# Tuning a minibinder against a bacterial tyrosine-type recombinase/integrase

Target sequence: MKEDKRPVKSLTNTQIKKLLPASKPYQTLQIRILLVLGTGLRHGDIEASRISDIDFENSFVTTRSKKTRKSMGSRPVPIRIMEEVKKHVSVLDPKQERIFIDRFNRYRWDQIREILGLSDLKFHDLH

Starting binder: SMEDELIRIAAEGAGQEVEEFRKNVERALKRAKERGDKEDILEVYLVLIMLAALALREAYEKFLQ

Folding the sequences together gives this model.
């Protein structure tokens, strides 16, 4: 992912390659990981993201202020990531506004990190 | 043993040296056992299976080159 704003912590391609298969059984966790990688948004912004903020056709995500909902701009997302996000969203309740309504599964995140030797990587550090 | 082979193949998928990876797995299993939840133990093995599948897929793709 590339943007003018500073991503908080860059994962190597090797780390991404192992993180995605390891998280595959935990779909909402994997989609969170994909969105952080694709957008560079902070964890809290990912949790607050709405399905209406996603432009699937043009592969962008609109970022918005939490308080005002004012657009802060749009971020291009790699098409492969957007395809996975679209698959996930397509099976959600049509009335669901947010991408995620479950809680972040911190235990499974910690378990995956331990197995992969990424013990100093917190999810909020990915942004 | 089958567990040893799974760990070795999964270490390849994780891109990690086998004994370092084994220590990571042993720590994850110890934590899961201390929680007393059989599901947590099974989840460790599920992660190993996914990493092993990655390693096998990559080997197959190199073979086809």
């Amino acid at each position: 992912m590339k943007e003018d704003k500073r991503p908080v912590k860059s994962l190597t391609n090797t780390q991404i390659k192992k993180l995605l298969p390891a998280s595959k059984p935990y779909q909402t966790l994997q989609i969170r990981i994909l969105l952080v990688l694709g957008t560079g948004l902070r964890h809290g912004d990912i949790e607050a993201s709405r399905i209406s903020d996603i432009d699937f056709e043009n592969s962008f995500v609109t970022t918005r202020s939490k308080k005002t909902r004012k657009s802060m701009g749009s971020r291009p997302v790699p098409i492969r990531i957007m395809e996975e996000v679209k698959k996930h969203v397509s099976v959600l309740d049509p009335k669901q506004e947010r991408i995620f309504i479950d809680r972040f599964n911190r235990y499974r995140w910690d378990q995956i990190r331990e197995i992969l030797g990424l013990s100093d990587l917190k999810f909020h550090d990915l942004h | 043993s089958m567990e040893d082979e799974l760990i070795r193949i999964a270490a390849e998928g994780a891109g990690q040296e086998v004994e370092e990876f084994r220590k990571n797995v042993e720590r994850a299993l110890k934590r899961a056992k201390e929680r007393g939840d059989k599901e947590d133990i099974l989840e460790v093995y599920l992660v190993l299976i996914m990493l092993a599948a990655l390693a096998l897929r990559e080997a197959y793709e190199k073979f086809l080159q």

All structures and binding changes here were computed rather than measured, and reflect how a structure prediction model judged each variant's interface.

## Step 1: D40E

Asp40, in the binder's third helix, lay against target Tyr107, formed a salt bridge with Arg108 and made a backbone hydrogen bond to Gln111. D40E was predicted to destabilize the complex severely, so the starting design remained the template, the best design so far.

The variant had no reliable placement on the target. Glutamate keeps the charge, so its extra length may have been the problem.

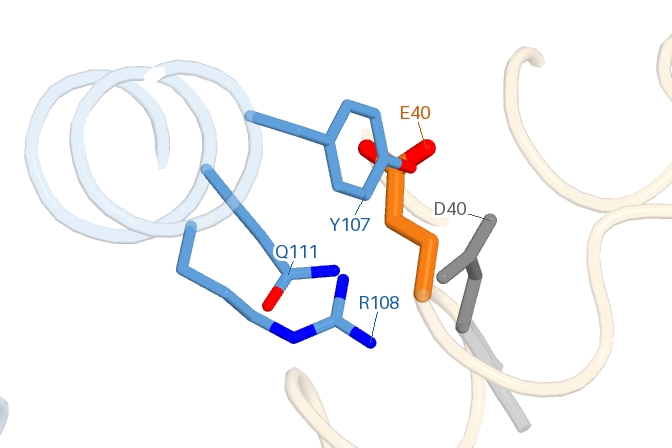
D40E overlaid on the template's pose near target Tyr107, Arg108 and Gln111, with the old side chain gray, the new one orange and target residues blue. Dashes in these pictures mark polar contacts in a single prediction; a bond that most other predictions lack is treated as absent in the text.

## Step 2: V47L and E58A

In the same helix, Val47 touched target Ala22 and Ile115, while Glu58 paired with target Lys17. The predicted outcome for target engagement was a large loss, and neither mutation was kept.

No convincing pose emerged. Leucine branches farther from the backbone than valine and may have fitted poorly, but its effect could not be separated from removing the charge.

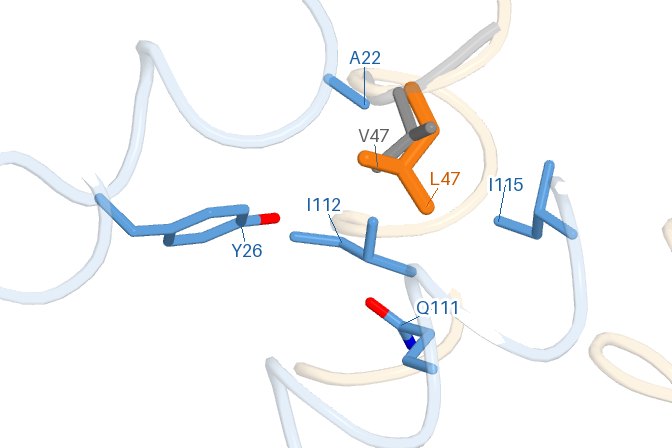
V47L overlaid on the template's pose among target Ala22, Tyr26 and Ile115.

## Step 3: A32I

Ala32, in the binder's second helix, only grazed target Tyr107. Introducing A32I sharply decreased predicted affinity, and the template stayed.

The binding arrangement became uncertain. Isoleucine may have crowded a spot with room for little more than a methyl group.

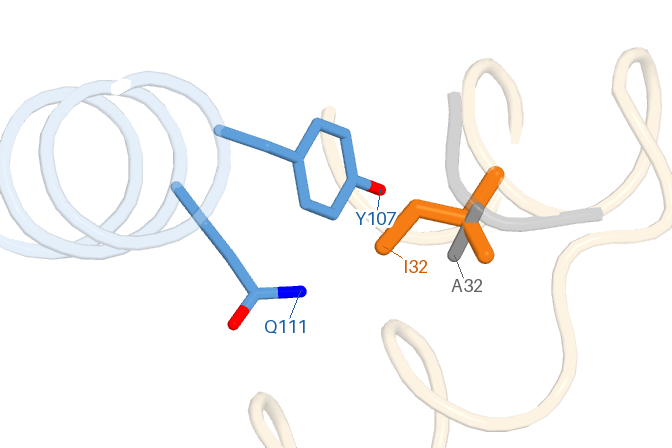
A32I overlaid on the template's pose beside target Tyr107 and Gln111.

## Step 4: N24W and E39Q

Asn24, in the second helix, rested on target Ile115 and hydrogen-bonded to its backbone. Glu39, in the third, brushed target Arg108. The pair greatly destabilized the modelled complex and was dropped.

The model could not settle on a pose. Replacing a small amide with a bulky ring seemed the likelier cause, though neither mutation was tested alone.

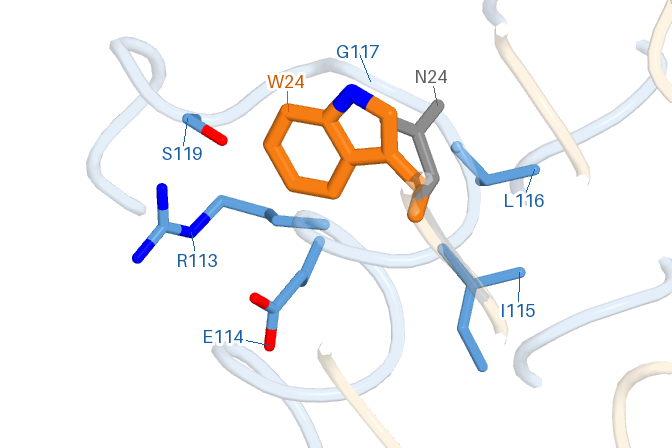
N24W overlaid on the template's pose near target Glu114, Ile115 and Leu116.

## Step 5: N24D

This step changed only Asn24, the binder's link to the target Ile115 backbone. The result for predicted engagement was a steep loss, leaving the template in place.

There was no dependable pose. Aspartate matches asparagine in size, but cannot donate a side-chain hydrogen bond and brings negative charge near target Glu114. Either difference could have mattered.

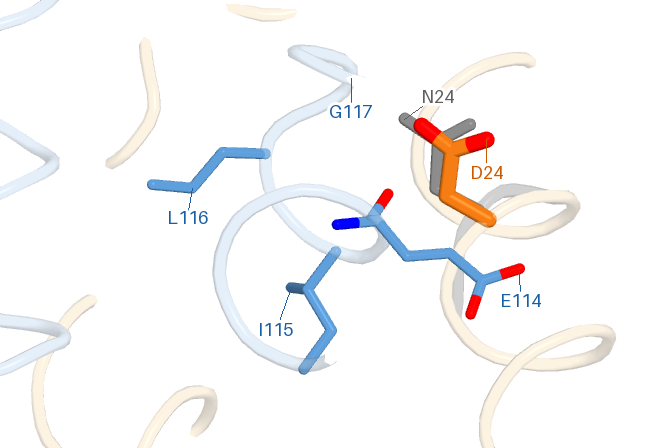
N24D overlaid on the template's pose near target Glu114 and Ile115.

## Step 6: N24Y

Next, tyrosine replaced the same asparagine against target Ile115. N24Y greatly lowered expected affinity and was discarded.

Again the binder lacked a clear placement. With tryptophan and aspartate also faring badly, the site appeared to need a compact, neutral, polar side chain.

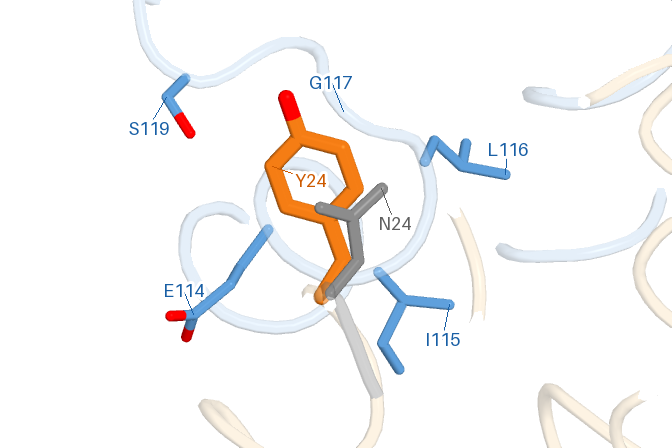
N24Y overlaid on the template's pose near target Glu114, Ile115 and Gly117.

## Step 7: L54F and E58W

Late in the binder's third helix, Leu54 lay on target Pro21 and Glu58 formed its salt bridge with Lys17. The two mutations strongly destabilized the predicted complex, and the template was unchanged.

No trustworthy contacts could be read. Two large rings one turn apart may have been too much bulk for this edge of the interface.

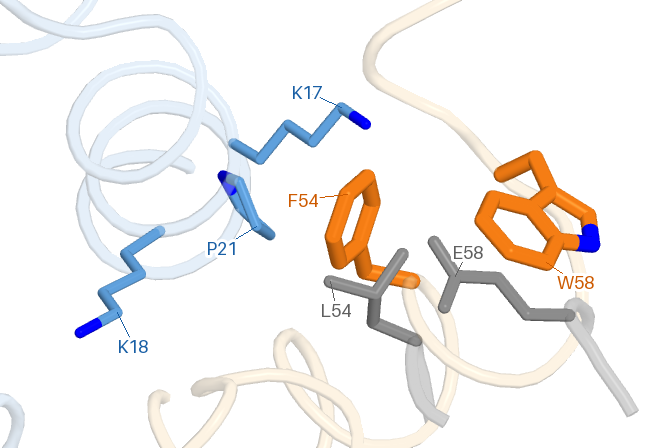
L54F and E58W with target Lys17, Lys18 and Pro21.

## Step 8: R35E and E58I

Arg35, in the second helix, leaned on target Tyr107, and Glu58 paired with target Lys17. Computed engagement fell heavily, so both mutations were set aside.

The pose was unresolved. Arginine can lie favorably along an aromatic ring, which the shorter, negative glutamate does less well, but the change at 58 clouded that reading.

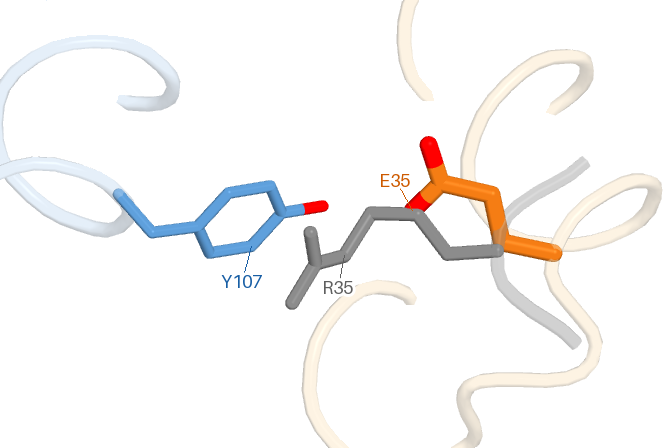
R35E overlaid on the template's pose beside target Tyr107.

## Step 9: Q16E and A28W

Gln16, in a binder loop, hydrogen-bonded to the backbone of target Leu116. Ala28, in the second helix, sat against target Glu114 and Ile115. Introducing both mutations cut predicted affinity drastically, and neither was retained.

The model found no credible pose. Glutamate lacks glutamine's hydrogen-bond donor, and tryptophan could have pushed the helices apart.

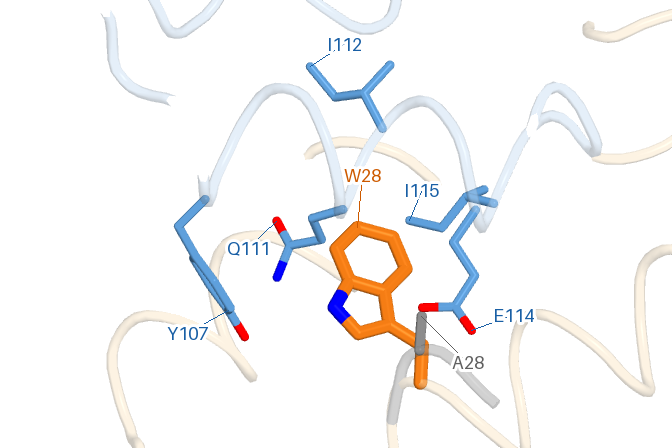
A28W overlaid on the template's pose near target Gln111, Glu114 and Ile115.

## Step 10: V47I

Binder Val47, touching target Ala22 and Ile115, was now changed alone. V47I was predicted to stabilize the complex, and this variant became the template.

Ile47 reached target Tyr26, Gln111, Ile112 and Ile115. Isoleucine keeps valine's branch near the backbone, unlike the leucine of step 2, and its extra carbon probably filled the pocket better. The salt bridge from binder Glu58 to target Lys17 disappeared, suggesting it was dispensable.

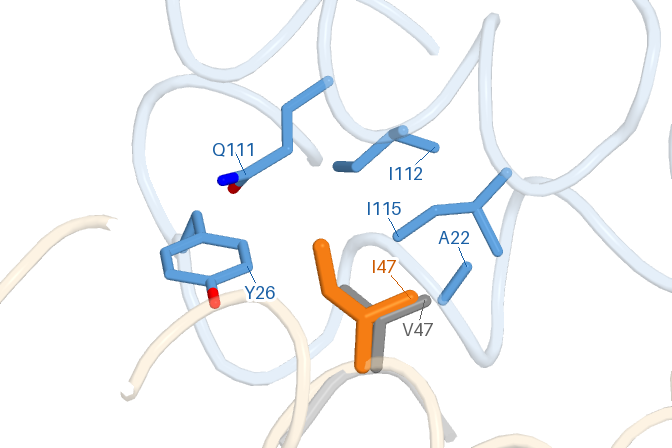
V47I among target Ala22, Tyr26, Gln111, Ile112 and Ile115.

## Step 11: Q16F and A28Y

This step revisited binder Gln16, bonded to the target Leu116 backbone, and Ala28, beside target Glu114 and Ile115. The outcome for modelled engagement was a major loss, and the V47I template stood.

Phe16 touched target Lys18 and Leu116 without the hydrogen bond, and Tyr28 met Gln111 and Glu114. Binder Asp40 gained a hydrogen bond to target Tyr107, but binder Arg27, Arg35 and Ile47 lost contact with Glu114, Tyr107 and Ile112, respectively. As in step 9, a missing donor or a wedging ring could have been responsible.

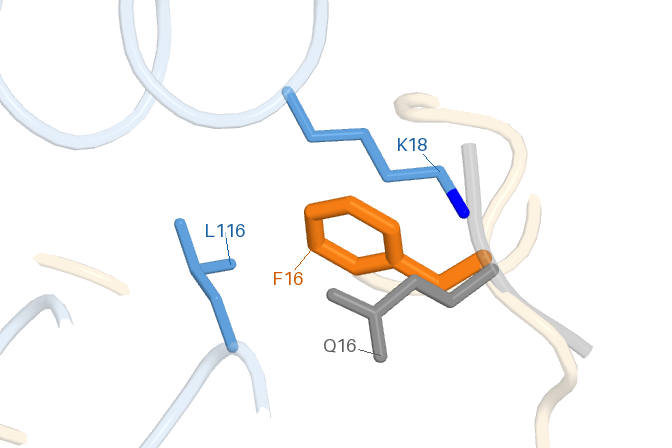
Q16F near target Lys18 and Leu116, with the old binder overlaid on the new pose.

## Step 12: E39K and L54D

In the third helix, Glu39 had no lasting target contact, while Leu54 rested on target Pro21. Introducing the pair increased predicted affinity, and both mutations joined the template.

Asp54 still touched target Pro21, and binder Gln16 gained a hydrogen bond to the target Ile115 backbone. Lys39 sat near the like-charged target Arg108, which would not explain a gain. Aspartate may have suited nearby target Lys17 and Lys18, though no salt bridge appeared and neither mutation was isolated.

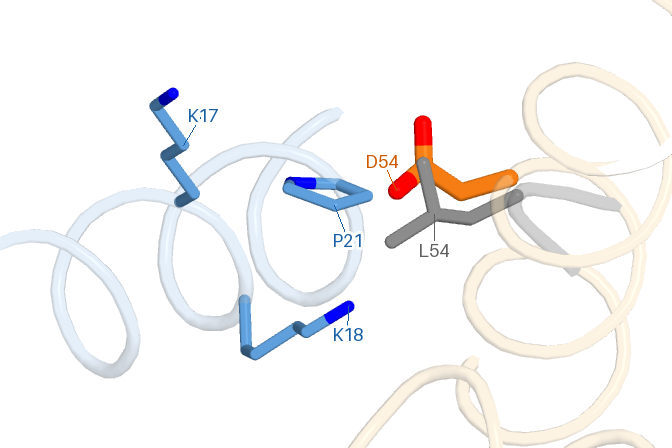
L54D beside target Lys17, Lys18 and Pro21.

## Step 13: L48F and L51I

Also in the third helix, Leu48 skimmed target Ile115, and Leu51 nestled against target Ala22 and Leu116. These mutations destabilized the computed complex and were not kept.

Ile51 retained both partners, while Phe48 made no consistent contact. Binder Arg35 gained a hydrogen bond to target Tyr107, but binder Val44 lost Gln111, and Ile47 lost Ala22 and Gln111. The new shapes probably disturbed the helix's central packing.

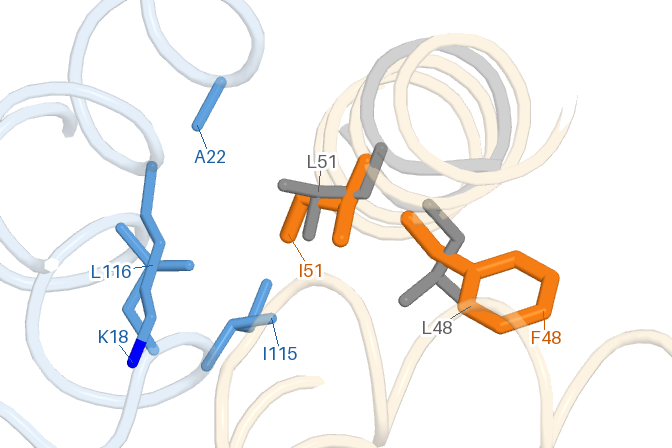
L51I and L48F near target Ala22, Ile115 and Leu116.

## Step 14: E12L

Glu12, in the binder's first helix, made only glancing contact with target Lys18. Predicted engagement was essentially unchanged by E12L, and the template stayed.

Leu12 found no regular partner, consistent with a peripheral position. Binder Gln16 lost its bond to target Ile115 and binder Lys39 moved away from Arg108, with no clear net effect.

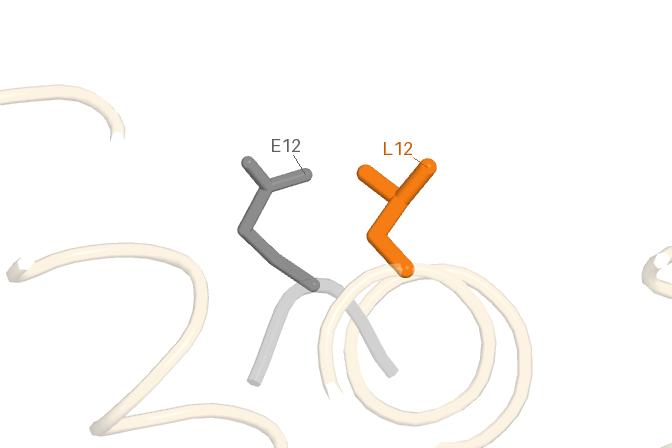
E12L, with no target residue close enough to be drawn.

## Step 15: R31A and D40N

Arg31, in the second helix, lay on target Tyr107 and formed a salt bridge with Glu114. Asp40 contacted target Tyr107, Arg108 and Gln111. Introducing both mutations greatly decreased expected affinity, so they were dropped.

Ala31 no longer held the target, and binder Gln16 lost its bond to target Ile115. Asn40 kept its partners, with a hydrogen bond replacing the Arg108 salt bridge. Losing the long arginine seemed the bigger change, though the cost may have been shared.

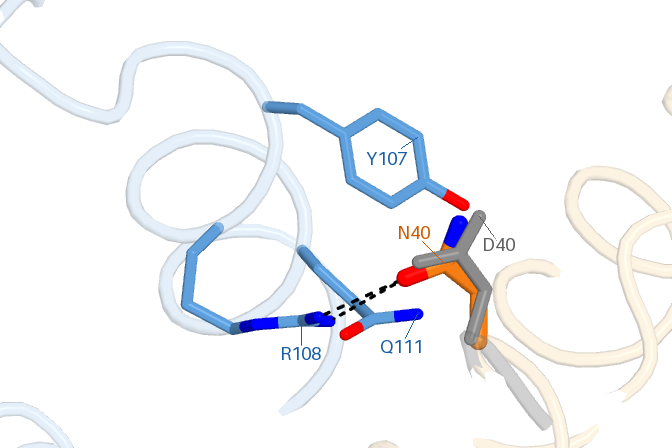
D40N beside target Tyr107, Arg108 and Gln111.

## Step 16: E12S and L51H

Binder Glu12 lightly touched target Lys18, while Leu51 pressed against target Ala22 and Leu116. The pair was predicted to destabilize the complex badly and was not carried forward.

No firm pose remained. Since position 12 had tolerated leucine, the likelier culprit was a polar histidine in a hydrophobic contact.

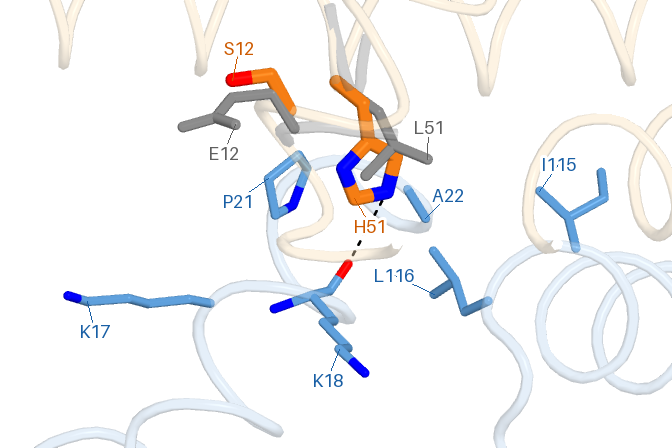
L51H and E12S with target Lys18, Ala22 and Leu116.

## Step 17: N24V

In this template, binder Asn24 touched target Ile115 without the earlier hydrogen bond. The predicted outcome of N24V for engagement was a large loss, and asparagine stayed.

Val24 contacted target Glu114 and Ile115, while binder Gln16 stopped packing against Leu116. The contacts did not fully explain the drop, but valine's greasy, branched shape may have suited this spot near the target backbone poorly.

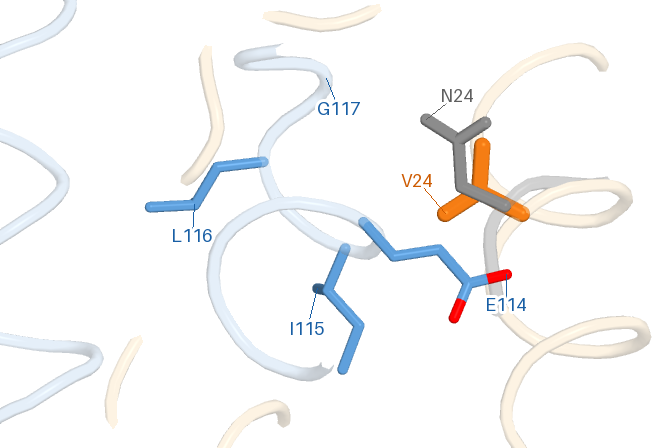
N24V near target Glu114, Ile115 and Leu116.

## Step 18: E12Q and E43K

Binder Glu12 grazed target Lys18. Glu43, in the third helix, packed against target Tyr26 and Arg108, with a hydrogen bond to the first and a salt bridge to the second. Introducing the pair raised predicted affinity, giving a new template.

Gln12 remained peripheral. Lys43 lay along target Tyr26 and hydrogen-bonded to the Pro25 backbone, while binder Ile47 traded Tyr26 for Pro25. Binder Lys39 moved away from target Arg108, and Asp40 lost its salt bridge there. Lysine's reach to the target loop plausibly helped, though it was not tested alone.

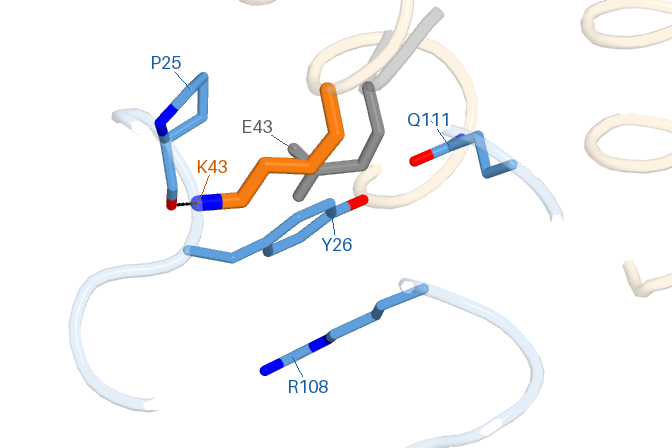
E43K near target Pro25, Tyr26 and Arg108.

## Step 19: L46A and M50S

In the third helix, Leu46 touched target Pro25, and Met50 covered target Lys24 and Pro25. The mutations left the modelled complex about as stable as before and were not adopted.

Ala46 still reached target Pro25, and Ser50 hydrogen-bonded to the Pro21 backbone. Binder Asn24 regained its bond to target Ile115, and binder Leu51 picked up Pro21. These gains may have offset the lost bulk.

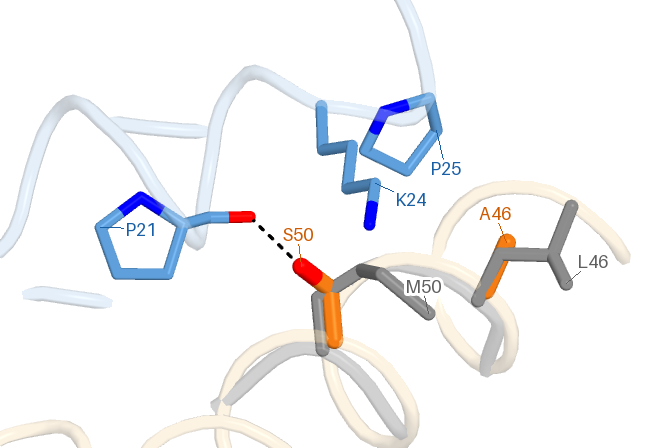
M50S and L46A beside target Pro21, Lys24 and Pro25.

## The final design

The best design came from step 18 and carried E12Q, E39K, E43K, V47I and L54D. Its interface was modelled with confidence, and its predicted binding was far better than the starting design's.

Final binder: SMEDELIRIAAQGAGQEVEEFRKNVERALKRAKERGDKKDILKVYLILIMLAADALREAYEKFLQ

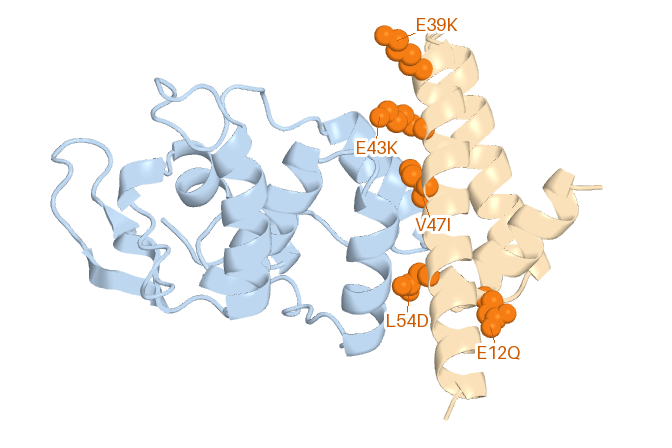
The final complex, with the target pale blue, the binder pale orange and side chains that differ from the start as orange spheres.

## What this target wants

The predictions favored a closely fitted hydrophobic center, with binder Ile47 against target Ala22, Pro25, Gln111 and Ile115, and binder Leu51 against Ala22 and Leu116. Binder Phe21 and Val44, never varied, added packing on target Ile115 and Gln111.

Around that center, they favored side chains able to hydrogen-bond to the target backbone: binder Gln16 by Ile115 and Leu116, Asn24 by Ile115, and Lys43 by Pro25. Target Tyr107 was best served by a short aspartate at binder position 40 and long arginines at 31 and 35. Salt bridges to target Lys17 and Arg108 appeared optional, and binder positions 12, 46 and 50 accepted very different residues.

The predictions argued against enlarging binder Ala32, lengthening Asp40 and every tested replacement of Asn24. With less certainty, because the mutations came in pairs, they also disfavored aromatic rings at 16, 28, 54 and 58, and histidine at 51.